# Editing a minibinder against DinB

The target is damage-inducible protein DinB from Paenibacillaceae.

Target sequence: MFTKVADFAAEWEQESAITVKLLEALTDEALNQRVAEGHWTLGEIAWHLVQSINYMSSMGLSFPAPQAEQPTSAAAIAAEYRAISREMLNAVMTQWDDASLLEVKEIAGGQWRNGDSLRLTITHQAHHRGQMTVLMRQAGMKEIPSIFG

Starting binder sequence: MLSDAAIEAFVRKFEELPPEVREIVQRVLRESPGDPDETAFRANNEIRRNTPEKVTPAFSMIIFVYVVYERRKAREARQ

Predicted complex (target, then binder):
């Protein structure tokens, strides 16, 4: 759980930069790589990373939603991610303080502290980044960005 | 982990959604073999395409938990 907005801001900058590196390495051809027959593609998972940041609006943050349709190019998906990752961070930094992170939100019968929701957002990004690196390899990509650079 | 009470609250919230939205979700559930994330992603995209003014972050969370609940229920019914 995050208890300080500054700690989230620092970690989100690093985590979102890792995600941006992966998205910017994608080719349009790689977007079509599937998990398995009948299952979603690398492009769909990449777009889900963008859309999933917008779920933070249900926690009481106000920031612009991403475009409705999944872009057809890898570059456009990366651009949407850059935009929404920045907008969400700005919303946290301007709309919440450290005390806000301890507030409990009732989300469909569940009790969620804002600091827990911020941690979940980072964990969820890392989960799908792991799926992306596997699919990028299966798509034949030879160089896949490391979390270390 | 969501409690039974939390799941019931999500189901009630789902039942309060517009009928058109509920129909899309239920159809995608029937047609998609994927995990809950994948199913909810497809449903949200269809809703965005057909009724973009009705899409909110709250809808996305409600839909996701409803999908998780229905997948679990179907799995338990087969055992």
């Amino acid at each position: 759980m995050f208890t300080k907005v500054a700690d989230f801001a620092a970690e989100w900058e690093q985590e979102s930069a890792i995600t941006v590196k992966l998205l910017e390495a994608l080719t349009d051809e790689a977007l079509n790589q599937r998990v398995a027959e009948g299952h979603w593609t690398l492009g769909e998972i990449a777009w889900h990373l963008v859309q999933s940041i917008n779920y933070m609006s249900s926690m009481g943050l106000s920031f612009p939603a991403p475009q409705a349709e999944q872009p057809t190019s890898a570059a456009a998906i990366a651009a949407e991610y850059r935009a929404i990752s920045r907008e969400m961070l700005n919303a946290v930094m301007t709309q919440w303080d450290d005390a806000s992170l301890l507030e409990v939100k009732e989300i469909a019968g569940g009790q969620w502290r804002n600091g827990d929701s911020l941690r979940l957002t980072i964990t969820h990004q890392a989960h799908h980044r792991g799926q992306m690196t596997v699919l990028m390899r299966q798509a034949g990509m030879k160089e896949i960005p490391s979390i270390f650079g | 982990m969501l409690s039974d009470a939390a799941i019931e609250a999500f189901v009630r919230k789902f039942e309060e959604l517009p009928p058109e939205v509920r129909e899309i979700v239920q159809r995608v559930l029937r047609e998609s073999p994927g995990d809950p994330d994948e199913t909810a992603f497809r449903a949200n995209n269809e809703i965005r395409r057909n009724t973009p003014e009705k899409v909110t972050p709250a809808f996305s969370m409600i839909i996701f938990v409803y999908v998780v609940y229905e997948r679990r229920k179907a799995r338990e019914a087969r055992q």

All structures and binding outcomes here are computed predictions, and none has been measured.

## Helix 3 and its surroundings

The binder's Gly34, Arg49 and Ala58 only graze the target's His39, Glu69 and Ser58, respectively. Do G34K, R49E and A58G leave the target bound more firmly? No, less firmly, by prediction, so the starting design remains the incumbent, the best so far. The variant cannot be placed reliably on the target, leaving no contacts to show which edit is responsible.

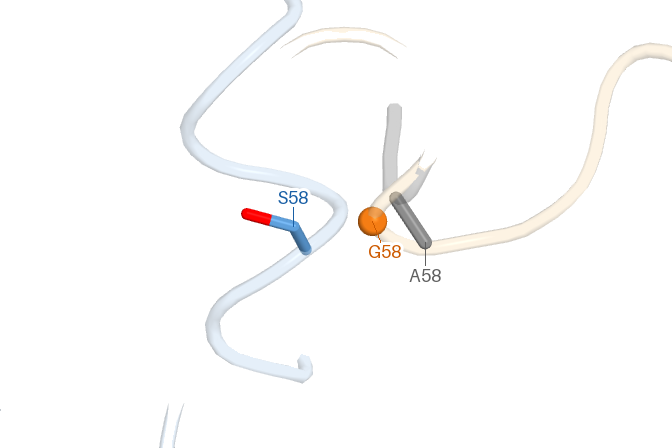
A58G near target Ser58, with the variant laid onto the earlier pose (old side chain gray, new one orange, target residues blue). Only one of the repeated predictions is pictured each time, with dashes for its possible hydrogen bonds; a bond that most other predictions lack is treated as absent in the text.

Binder Asp37 rests against target Trp40. Is D37E likely to harm binding? No, it is predicted to help, and the variant becomes the incumbent. Glu37 hydrogen-bonds to target His48, His124 and His128. The charge is unchanged, so the extra methylene probably lets the carboxylate reach this histidine cluster.

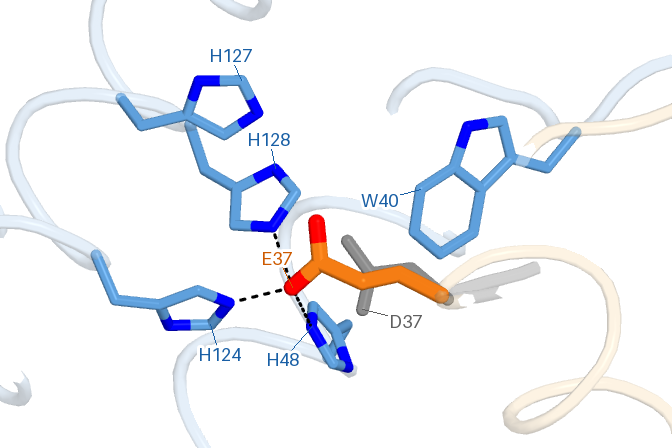
D37E with target Trp40, His48, His124, His127 and His128.

Binder Ala9 lies against target Gly109, while binder Arg42 hydrogen-bonds to the backbone of target Gly38, near the like charge of target Arg34. Binder Ile47 and Val65 make no steady contact. Before A9G, R42H, I47V and V65G go on an order sheet, do they hurt binding? No, the set is computed to be essentially neutral, and the incumbent stays. Binder His42 hydrogen-bonds to target Glu44, and binder Phe10 gains a backbone hydrogen bond with target Ala108, but Gly9 only brushes the target. Gains and losses may cancel.

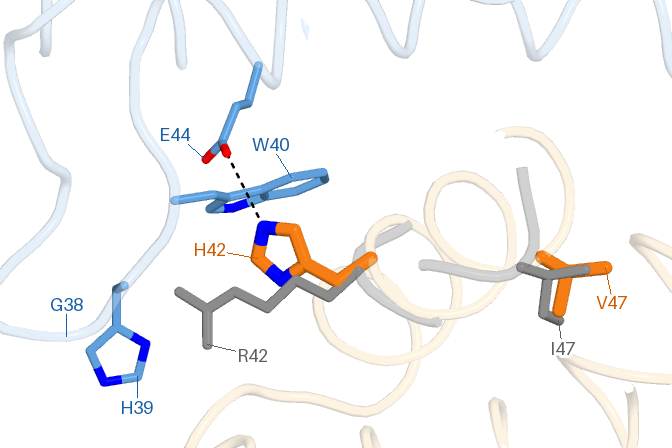
R42H and I47V with target Gly38, His39, Trp40 and Glu44.

Binder Glu37 hydrogen-bonds to the target's histidine cluster. In which direction does E37N shift affinity? Downward: predicted affinity drops sharply, and no dependable pose emerges. Asparagine is shorter and uncharged. Since aspartate also trails glutamate, reach seems to matter here, and charge may as well.

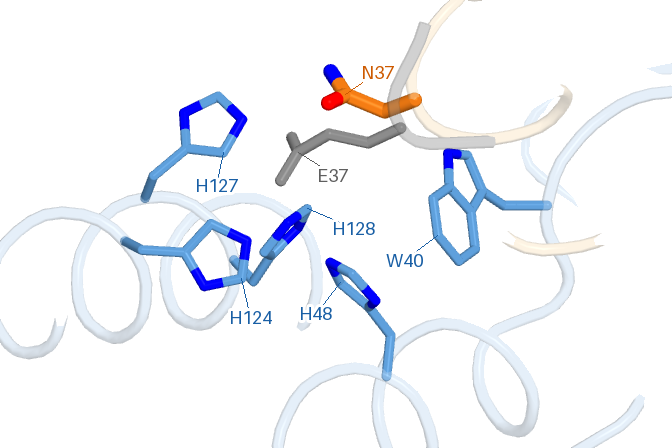
E37N with target Trp40, His48, His124, His127 and His128.

Binder Phe41 nestles among target Trp40, Glu44, Trp47 and His48. The binder's Arg42 bonds to target Gly38, its Asn45 grazes target Gln51, and its Met61 meets target Tyr55 and Trp112. Do F41L, R42P, N45D and M61L give a firmer hold? No, the modelled hold is far weaker, with no trustworthy placement. Losing the aromatic ring or putting proline into helix 3 could be responsible, but neither is tested alone.

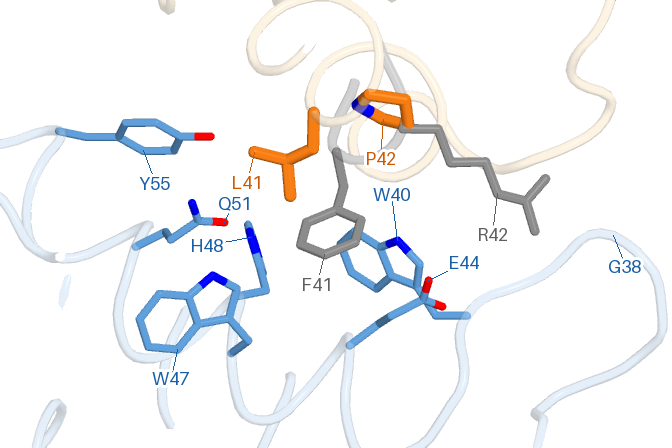
F41L and R42P with target residues including Trp40, Glu44, Trp47 and His48.

## Around the target's His39 and Trp40, and farther out

Binder Glu38 lies against target His39 and Trp40, hydrogen-bonding to the former and to the backbone of the latter. The binder's Lys13 contacts target Ala108, its Gly34 skims target His39, and its Asn44 has no steady partner. Are K13I, G34M, E38M and N44D likely to be harmful? Yes, predicted binding weakens. Met38 keeps the packing without the hydrogen bonds, and the other new residues make no lasting contact. Those losses may outweigh a new salt bridge between binder Arg42 and target Glu44.

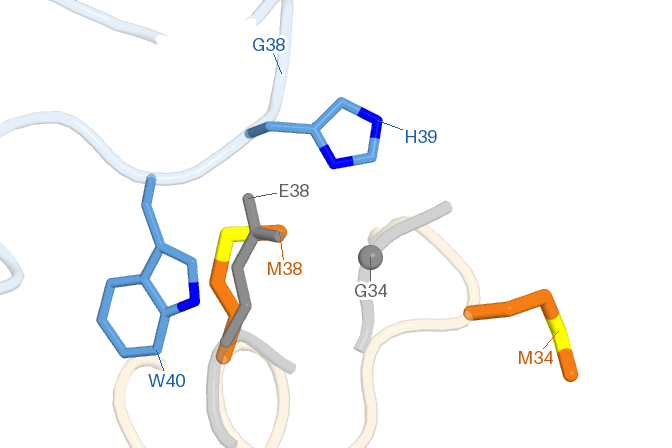
E38M and G34M with target Gly38, His39 and Trp40.

Binder Arg42 still bonds to the target's Gly38 backbone, close to target Arg34. Would ordering R42Y cost any binding? No, it actually helps in the prediction and is carried forward. Tyr42 lies against target Trp40 and Glu44 and hydrogen-bonds to Glu44. Relief of charge repulsion may contribute. However, histidine also replaced arginine and bonded to Glu44, with no net gain amid other edits, so tyrosine's added packing may be the difference.

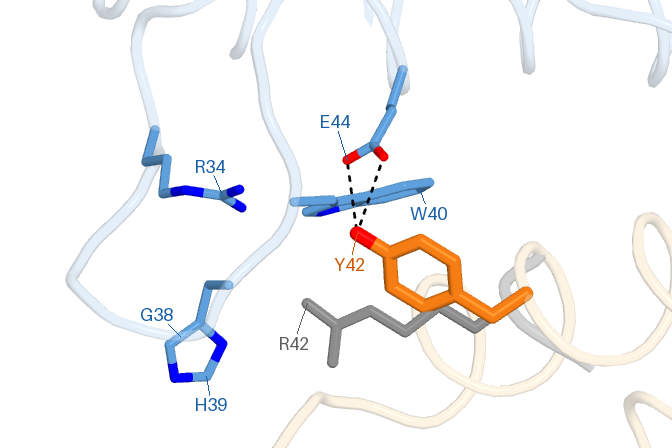
R42Y with target Arg34, Gly38, His39, Trp40 and Glu44.

Binder Ala5, Ile47 and Pro52 have no steady contact with the target. Which way do A5K, I47V and P52K move affinity? Upward: predicted affinity rises greatly, and all three join the incumbent. The new residues make no steady contact either. Elsewhere, binder Arg48 gains a salt bridge with target Glu69 and binder Pro33 meets target His39, while some contacts with target Gln51, Ser58 and Ala108 disappear. The binder may settle differently, but the contacts do not explain how these edits help.

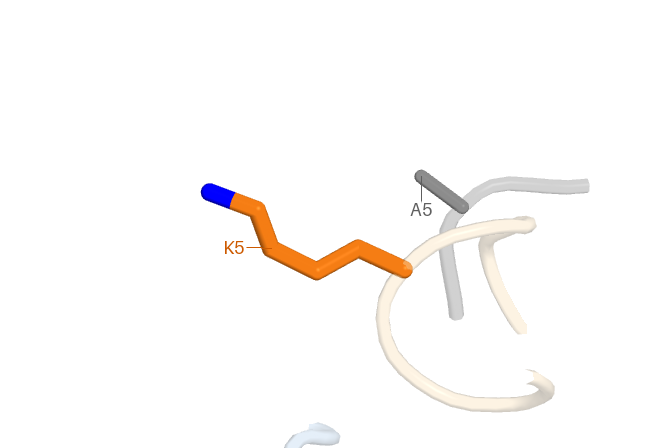
A5K, with no target residue close enough to draw.

Binder Glu38 retains its packing and hydrogen bonds with target His39 and Trp40. Does E38A leave the target held more firmly? No, far less firmly, as computed. Ala38 touches only Trp40. This lone edit suggests that glutamate's reach and hydrogen bonding matter, since a methyl group supplies neither.

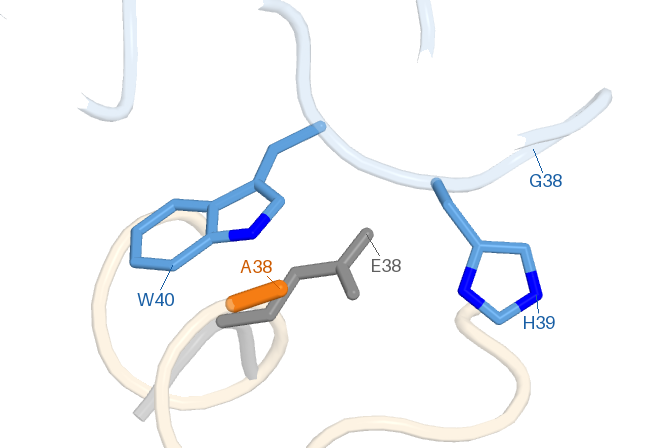
E38A with target Gly38, His39 and Trp40.

## Helices 1 and 4 alongside helix 3

Binder Met1 touches target Trp112, binder Ala6 touches target Gly109, and binder Pro57 sits against target Asn54 and Tyr55. Are M1E, A6R and P57Q likely to damage binding? Yes, the predicted damage is severe, and the pose is uncertain. Nonpolar contact residues all become polar or charged, which may spoil their fit, though the blame cannot be divided.

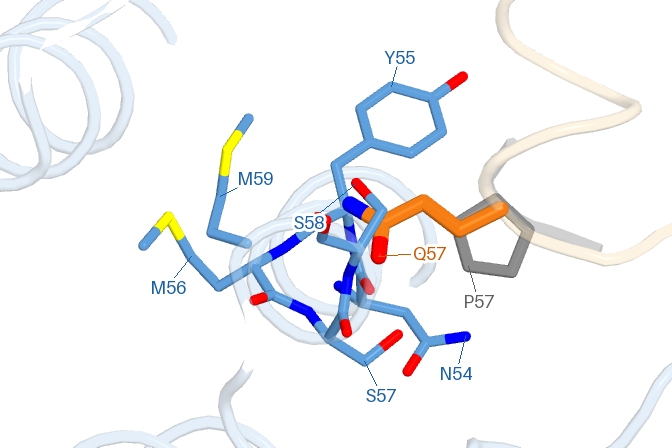
P57Q, with the variant laid onto the earlier pose, beside target Asn54 through Met59.

Binder Glu38 hydrogen-bonds to the target loop at His39 and Trp40. Before E38W is ordered, does it hurt binding? Yes, modelled binding suffers greatly, and no reliable placement is found. The bulky indole cannot accept hydrogen bonds as a carboxylate does, and it may also crowd the loop.

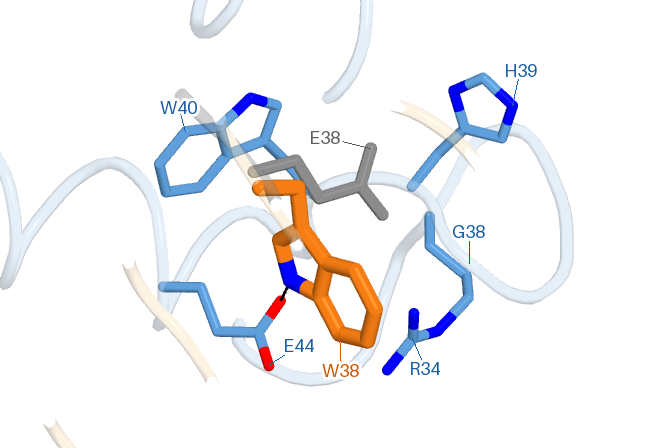
E38W with target Arg34, Gly38, His39, Trp40 and Glu44.

The binder's Ala6 touches target Gly109, which its Ala9 just brushes. Its Phe41 sits among target Trp40, Glu44, Trp47 and His48, and its Pro57 against target Asn54 and Tyr55. Where do A6V, A9T, F41W and P57R send affinity? Steeply downward, in the prediction. Trp41 gains a hydrogen bond to target Gln51 but loses Trp47 and His48, and Arg57 shifts to target Ser57 and Ser58. Val6 keeps its contact, while Thr9 has no steady one. The larger ring may fit poorly, although the other edits could share the blame.

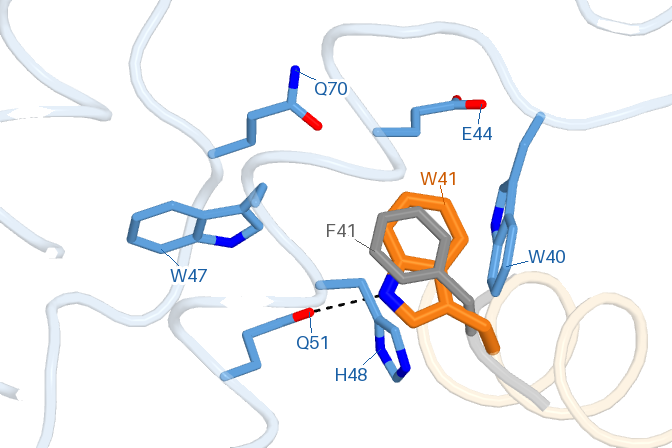
F41W with target Trp40, Glu44, Trp47, His48, Gln51 and Gln70.

## The target's Glu69, Trp40 and Ala108 regions

Binder Glu38 bonds to target His39 and Trp40, and binder Tyr42 to target Glu44. Binder Arg48 and Arg49 form salt bridges with target Glu69, with Arg48 also touching target Ala68. Do E38Q, Y42Q, R48L and R49E tighten the hold? No, the expected hold is far looser, with no credible pose. Glu49 might repel Glu69, but too many interactions are altered together to single one out.

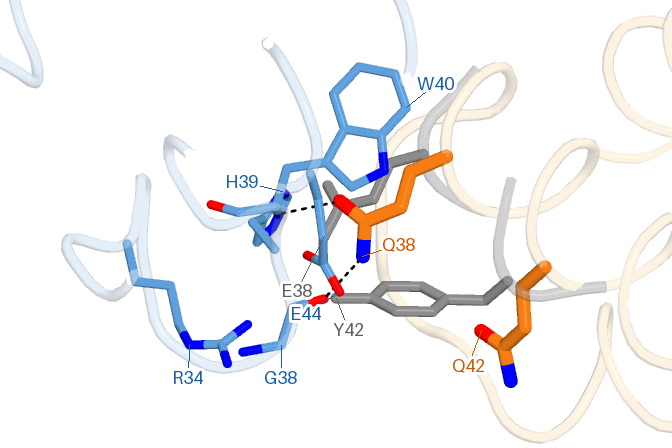
E38Q and Y42Q with target Arg34, Gly38, His39, Trp40 and Glu44.

Binder Ala6 touches target Gly109, binder Lys13 currently has no steady partner, and binder Arg49 pairs with target Glu69. Are A6M, K13F and R49N likely to be harmful? Yes, they are predicted to be very harmful. Met6 reaches target Gly110 and Phe13 meets target Ala108, but Asn49 loses contact, and binder Arg48 loses its salt bridge too. The new packing may be poor compensation for those charge pairs.

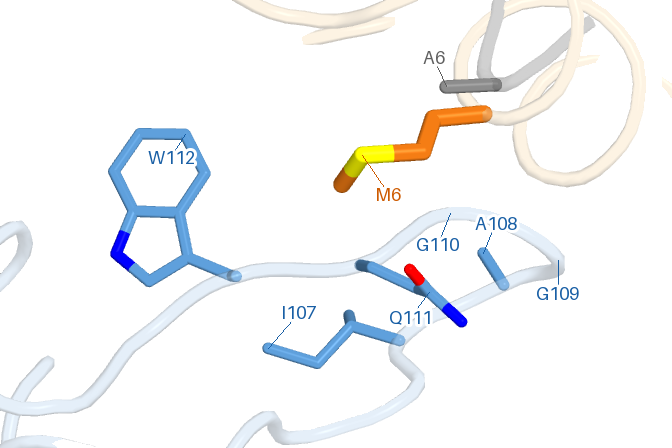
A6M with target Ile107 through Trp112.

Binder Phe41 occupies the target's aromatic patch around Trp47, and binder Arg48 pairs with target Glu69. Binder Pro57 meets target Asn54 and Tyr55, and binder Ala58 skims target Ser58. Would an order with F41S, R48K, P57A and A58V sacrifice binding? Yes, computed binding suffers heavily, and the placement is unresolved. Lysine preserves the positive charge, whereas serine cannot replace a phenyl ring's surface, making F41S a plausible but unproven cause.

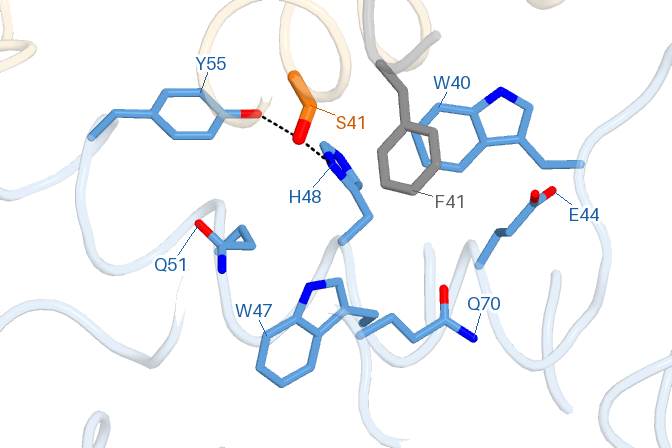
F41S with target residues including Trp40, Glu44, Trp47 and His48.

Binder Phe10 contacts target Ala108, binder Tyr42 engages target Trp40 and Glu44, and binder Arg48 engages target Ala68 and Glu69. In which direction do F10L, Y42F and R48S shift affinity? Downward: predicted affinity falls a long way. Leu10 still touches Ala108 and adds target Gly109. Phe42, lacking the hydroxyl, keeps only Trp40. Ser48 hardly reaches Glu69, and binder Arg49's salt bridge also goes. Either set of polar losses could explain the drop.

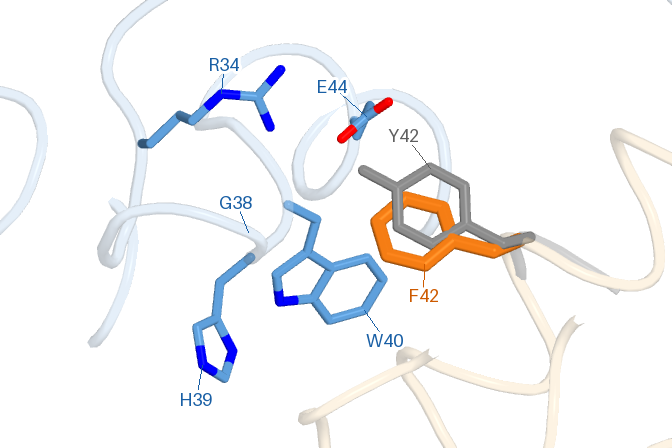
Y42F with target Arg34, Gly38, His39, Trp40 and Glu44.

Binder Glu38 lies against and bonds to target His39 and Trp40. Does E38G leave the target bound more firmly? No, much less firmly in the model, which finds no convincing pose. Glycine removes the side chain and may loosen helix 3. As with the other replacements here, the missing carboxylate is a likely cause.

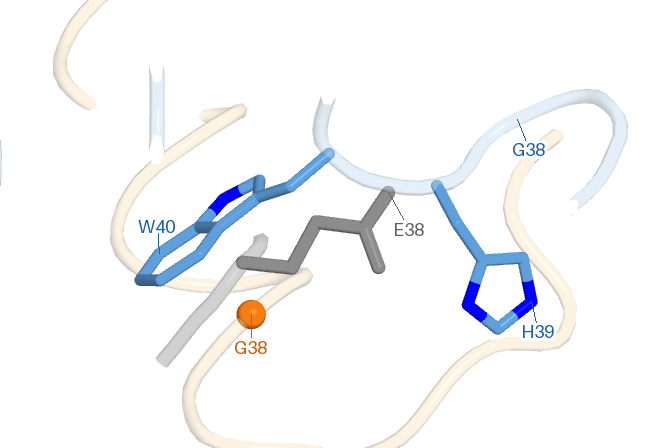
E38G with target Gly38, His39 and Trp40.

Binder Ala9 grazes target Gly109, while binder Ser3, Glu15 and Val67 make no steady contact. Are S3T, A9G, E15R and V67A likely to harm binding? No, they are predicted to help, and the variant becomes the incumbent. Gly9 skims target Ala108, the other new residues still lack steady partners, and binder Phe10 gains contact with target Trp112. Helix 1 may settle a little differently, but no single edit can be credited.

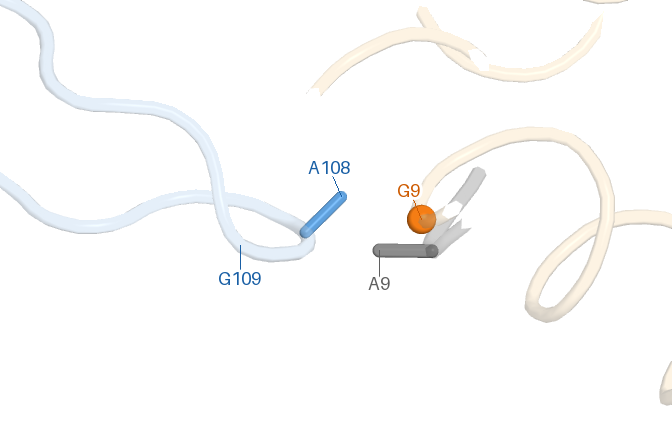
A9G with target Ala108 and Gly109.

## The whole interface

The best design carries S3T, A5K, A9G, E15R, D37E, R42Y, I47V, P52K and V67A. Its interface is confidently modelled, and it is predicted to bind far better than the start.

Final binder sequence: MLTDKAIEGFVRKFRELPPEVREIVQRVLRESPGDPEETAFYANNEVRRNTKEKVTPAFSMIIFVYAVYERRKAREARQ

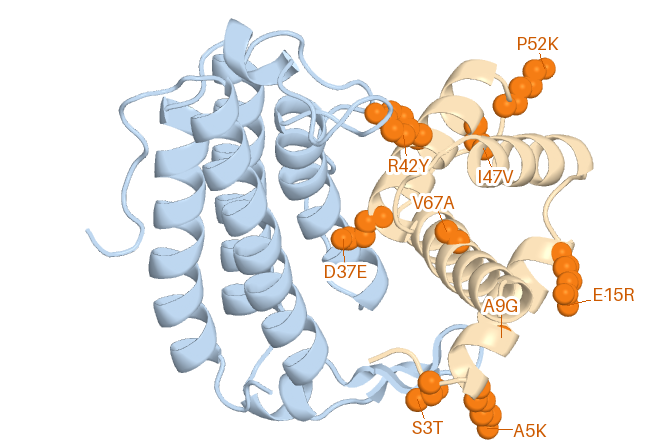
The final complex, with the target pale blue, the binder pale orange and side chains that differ from the start as orange spheres.

The predictions favor an interface carried by binder helix 3. Single edits support glutamate at 37 to reach the target's histidine cluster, glutamate at 38 for target His39 and the Trp40 backbone, and tyrosine at 42 for target Trp40 and Glu44. Combined edits suggest, less certainly, keeping phenylalanine at 41 in the target's aromatic patch and arginines at 48 and 49 beside target Glu69. Binder Phe10 and Pro57 supply nonpolar packing from the other helices, and edits outside the contact surface can also help.

The predictions disfavor shortening binder Glu37 or replacing Glu38. They also go against combinations that resize Phe41, replace Pro57 or give up the salt bridges to target Glu69, even when new contacts appear elsewhere.